The target was an ester cyclase from the Terrabacteria group: MDAHRNKQNLQRLYDEVMNDHRVDAADELITPDRPDHDPNLPPEFTEGREGFKRLFEMFIEAFPDLSFRNEHMVAEGDLVAAHSLMRGTHRGAFMGIPPTGRSFSVYASDVCRFTDDGLISEHWGVFDMGSLMGQLGVSPPDRA

The starting binder was a nanobody: EVQLVESGGGLVQAGGSLRLSCVASGITLGGWPNAWYRQPPGNERDWVATIFQEYTGYADSVKGRFTVSRDNAKNTLYLQMNSLEPEDTATYYCWDFNHNIWGQGTLVTVSS

The site was largely nonpolar. At its centre, the target's loop from M95 to P98 met binder residues W32, P33, Y37, W47, T50, F52 and W95. Binder F97 reached target F45 and M58, while binder Y55 lay against target G130, M133 and the V138 to P140 stretch. Residues are numbered sequentially along each chain, without an antibody scheme.

All structures and mutational effects were computed predictions, and none was measured.

## Candidate 1: F97N

F97N, in CDR3, was predicted to weaken binding. The phenylalanine had rested against target F45, M58 and M95. With a small, polar asparagine, no reliable complex emerged, suggesting that the starting design depended on this hydrophobic contact.

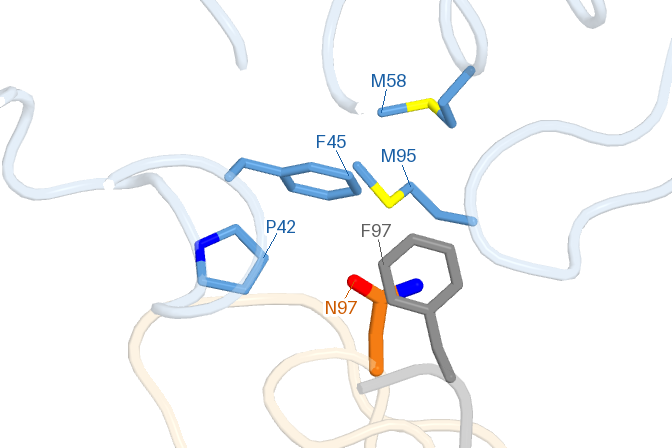
F97N beside target P42, F45, M58 and M95, with the old side chain gray, the new one orange and target residues blue. Dashes in these pictures mark polar contacts in a single prediction; the text follows the consensus of the predictions, so the two can differ.

## Candidate 2: F52E, Y55H, F97Y

Predicted affinity fell with F52E, Y55H and F97Y. All three original rings had touched target methionines. A charge beside target M95, M129 and M133 was plausibly costly, but the binder's placement was uncertain and F52E was not tested alone.

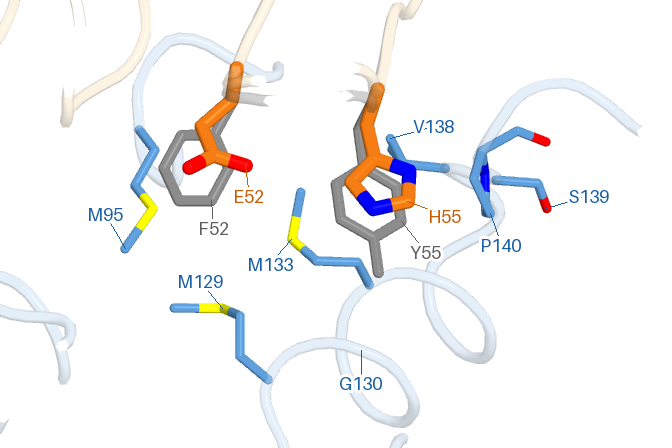
Y55H and F52E, overlaid on the earlier pose, near target M95, M129, M133 and P140.

## Candidate 3: E54L, Y55R, F97L

Together, E54L, Y55R and F97L weakened predicted binding. Binder E54 had only grazed target P140 and P141, so losing two well-packed rings seemed the likelier cause. The new contacts could not be established.

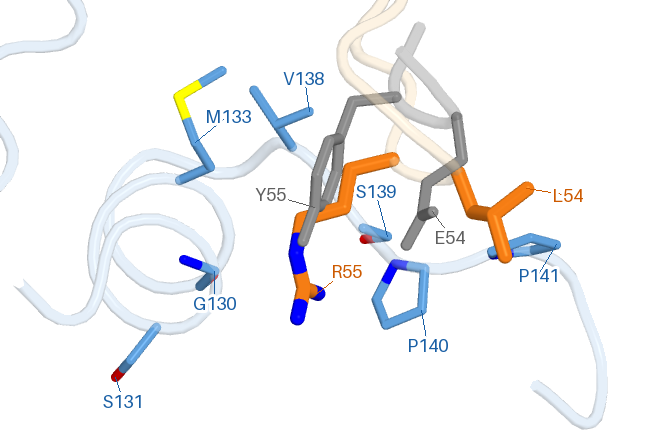
Y55R and E54L near target M133, P140 and P141.

## Candidate 4: F97W, N98L

F97W with N98L left predicted affinity about the same. Tryptophan kept the phenylalanine's partners and added target P42, which the leucine also met. A larger ring apparently fitted, but neither mutation was retained.

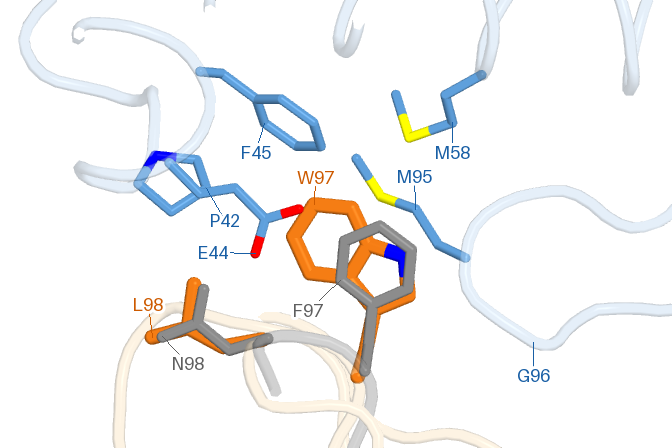
F97W and N98L near target P42, F45, M58 and M95.

## Candidate 5: Y55A, F97D, N98D

The combination of Y55A, F97D and N98D lowered predicted affinity. It removed two rings and put carboxylates in CDR3, near the target's nonpolar F45 and acidic E44. Lost packing or repulsion could have contributed, though no dependable structure distinguished them.

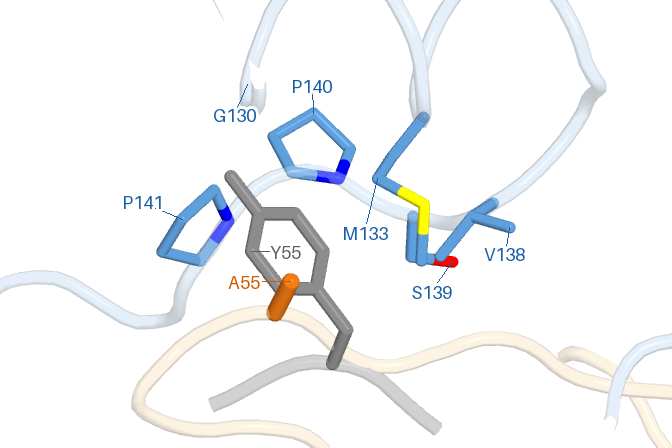
Y55A near target G130, M133, V138 and P140.

## Candidate 6: T50S, E54R

Binding was predicted to weaken with T50S and E54R, both in CDR2. Binder T50 had leaned on target I97, and serine lacks its methyl group, while E54R reversed a peripheral charge. Either might explain why the binder no longer settled convincingly.

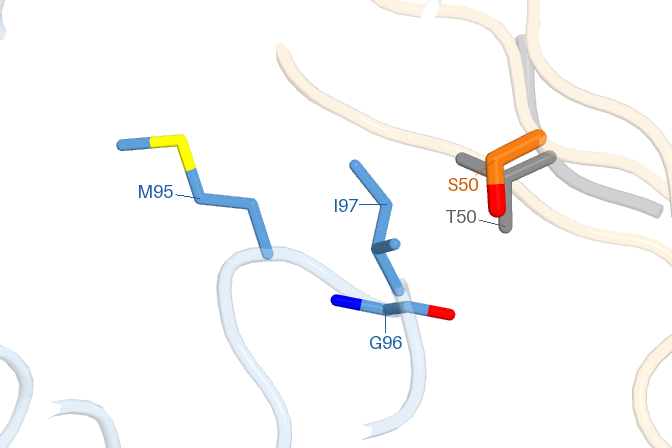
T50S beside target M95, G96 and I97.

## Candidate 7: T50S, N98Y

Pairing T50S with N98Y also reduced predicted affinity. Tyrosine added bulk where asparagine had brushed target P42 and E44, and the resulting pose was unreliable. The recurrence of T50S cast suspicion on it without isolating it.

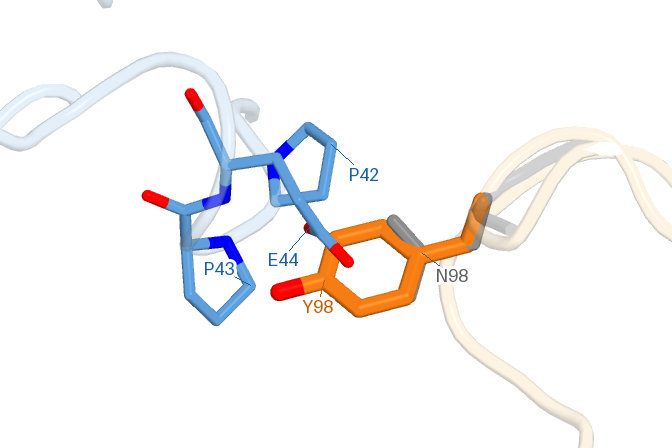
N98Y, overlaid on the earlier pose, beside target P42, P43 and E44.

## Candidate 8: N98L

N98L alone made little difference to predicted binding. Leucine turned a glancing contact with target P42 into nonpolar packing, apparently too little to matter. The starting design remained the current lead.

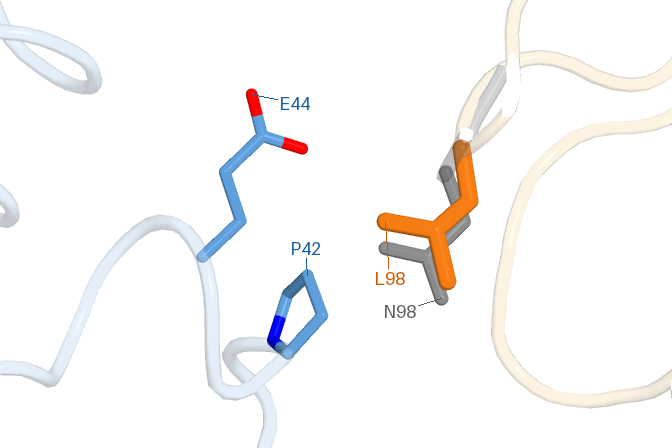
N98L beside target P42 and E44.

## Candidate 9: P33V, Y55D, N98G

Predicted affinity dropped with P33V, Y55D and N98G. Binder P33, in CDR1, had touched target M95. Altered loop flexibility or an aspartate beside target M133 and V138 might have been responsible, but the geometry was too uncertain to tell.

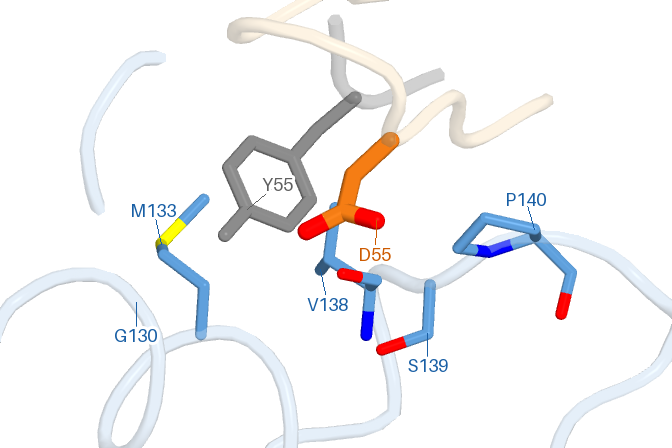
Y55D near target M133, V138 and P140.

## Candidate 10: Y55Q

The single mutation Y55Q was predicted to weaken binding. No trustworthy pose remained, suggesting that polar glutamine could not replace the ring's broad contact with target M133, V138 and their neighbours.

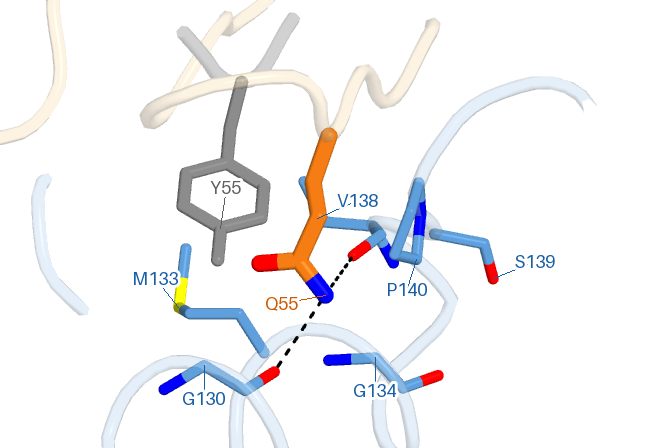
Y55Q near target G130, M133, V138 and P140.

## Candidate 11: T50E, Y55H, N98R

With T50E, Y55H and N98R, predicted affinity declined. Glutamate brought charge to a position facing target I97, and histidine offered less nonpolar surface than tyrosine. The complex was poorly defined, leaving individual effects unresolved.

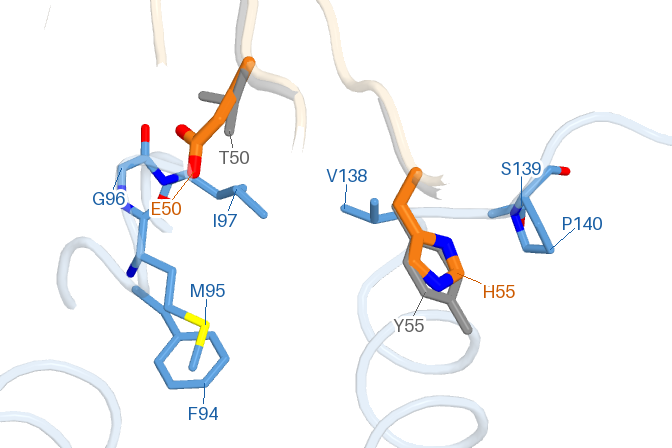
Y55H and T50E, overlaid on the earlier pose, near target M95, I97, V138 and P140.

## Candidate 12: P33A, G57F, N98L

P33A, G57F and N98L were predicted to strengthen binding greatly, and this candidate became the current lead. Binder G57 had made no steady contact, whereas phenylalanine reached the hydrophobic side chains of target I97 and M133. Binder A33 still touched target M95, and L98 lay against target P42, E44 and F45. Binder W47 lost its hydrogen bond to the target's G96 backbone.

Filling the space at position 57 was a plausible explanation, since N98L alone had been neutral, but P33A or cooperation among the three could also have mattered.

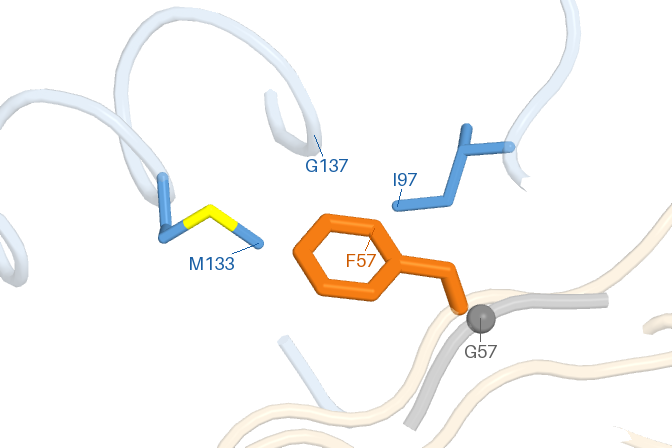
G57F beside target I97, M133 and G137.

## Candidate 13: T50I, F52N

Predicted affinity fell sharply with T50I and F52N. In the current lead, T50 hydrogen-bonded to the target's M95 backbone, and F52 covered target M95 and M129. Isoleucine lacks the necessary hydroxyl and asparagine the ring, so either loss could explain the absence of a credible pose.

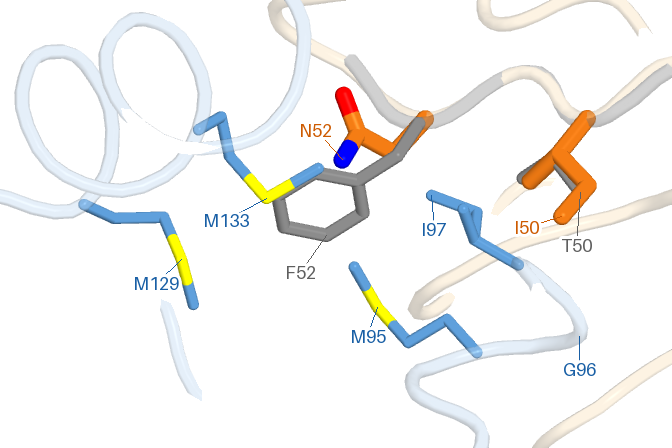
T50I and F52N, overlaid on the earlier pose, near target M95, I97 and M129.

## Candidate 14: Y55W, L98Y

Y55W and L98Y weakened predicted binding. Position 55 exchanged target G130 and M133 for M129 and P141. Binder Y98 left target P42 but hydrogen-bonded to target R54 and the E44 backbone. Binder Q53 gained a bond to target N40, while T50 lost target I97. The added hydrogen bonds apparently did not repay the disturbed packing.

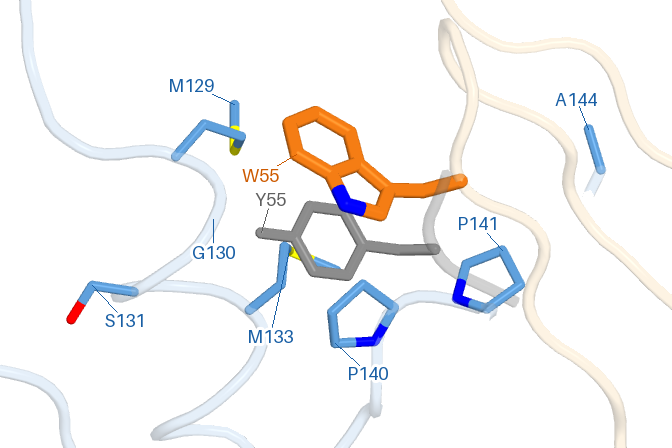
Y55W near target M129, G130, M133 and P141.

## Candidate 15: F97N

F97N raised predicted affinity this time and was carried forward. Asparagine gave up target F45 and only skimmed M58 and M95, while binder T50 shifted its packing from target I97 to M95. These contacts did not explain the gain. The contrast with candidate 1 suggested that the three intervening mutations had made the ring dispensable.

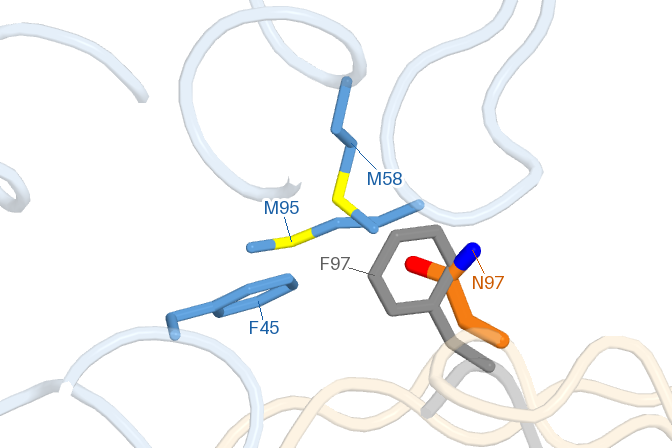
F97N near target F45, M58 and M95.

## Candidate 16: Y55M, F57S

Predicted binding strengthened with Y55M and F57S, and both entered the current lead. Binder Y55 had by then lain on target P140 and P141, whereas methionine met target M133. Serine kept target I97 and V138 but released M133.

Binder T56 gained a backbone-to-backbone hydrogen bond with target S139, W32 reached target M129, and T50 regained target I97. The slimmer pair may have let CDR2 sit closer.

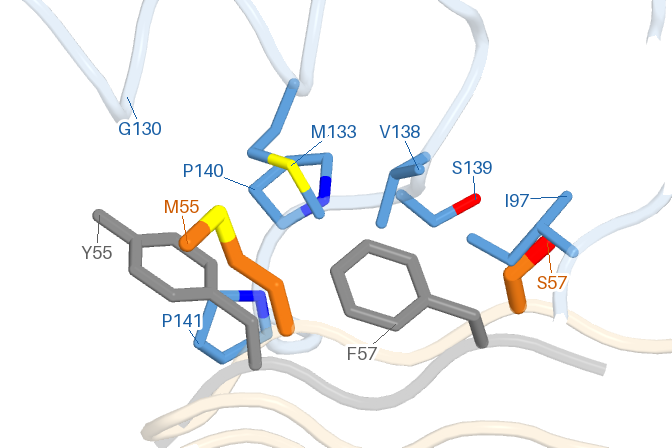
Y55M and F57S near target I97, M133, V138 and S139.

## Candidate 17: A35S, E54R, L98Y

A35S, E54R and L98Y caused a large fall in predicted affinity. Position 35 stayed marginal, arginine lost the glutamate's contact with target P141, and tyrosine traded target F45 for P43 and a bond to the E44 backbone.

Binder Q53 and S57 gained hydrogen bonds, but those from T56 to target S139 and H99 to target E44 disappeared, as did W32's contact with target M129. These scattered losses probably outweighed the gains.

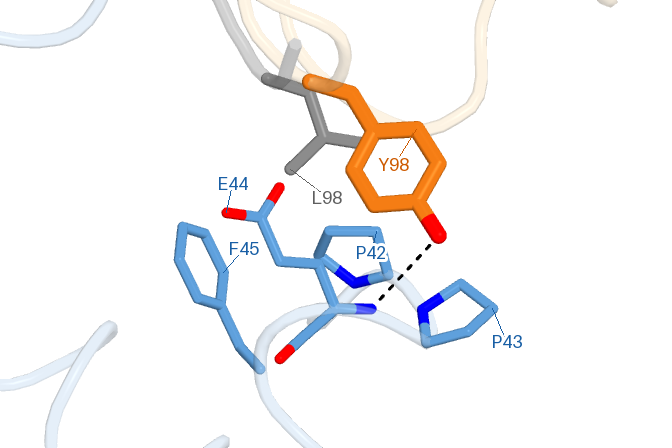
L98Y beside target P42, P43, E44 and F45.

## The final design

Candidate 16 was best overall, with predicted binding far stronger than at the start. It carried P33A, Y55M, G57S, F97N and N98L: EVQLVESGGGLVQAGGSLRLSCVASGITLGGWANAWYRQPPGNERDWVATIFQEMTSYADSVKGRFTVSRDNAKNTLYLQMNSLEPEDTATYYCWDNLHNIWGQGTLVTVSS

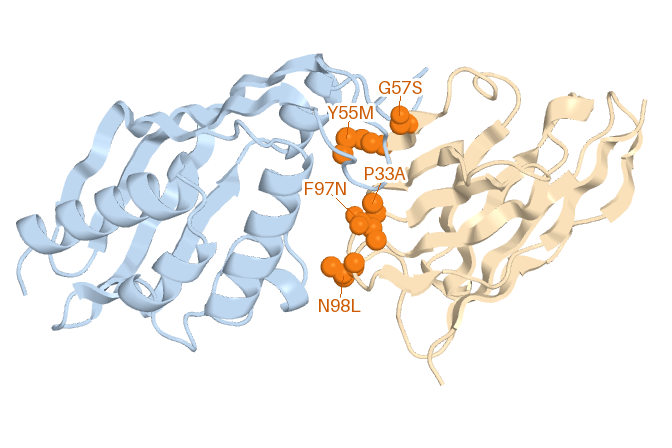
The final complex, with the target pale blue, the binder pale orange and side chains changed from the start as orange spheres.

The predictions favored a hydrophobic enclosure for the target's M95 to P98 loop, built from binder W32, W47, F52 and W95 with a small A33. The hydroxyls of binder Y37 and T50 bonded to that loop's backbone. Of these positions, 32, 37, 47 and 95 were never varied, so their importance rested on contacts alone.

On one flank, the favored design paired a flexible, nonpolar M55 with a small S57, alongside E54 on target P141 and the T56 backbone bonded to target S139. On the other, it placed aliphatic L98 against target P42 and F45, with H99 bonded to target E44. Position 97 depended on context, favoring a ring over asparagine at first and the reverse later.

The predictions disfavored combinations that replaced T50 or E54, made position 52 polar, charged position 55 or put tyrosine at 98. Extra hydrogen bonds did not help when they came at the expense of existing contacts.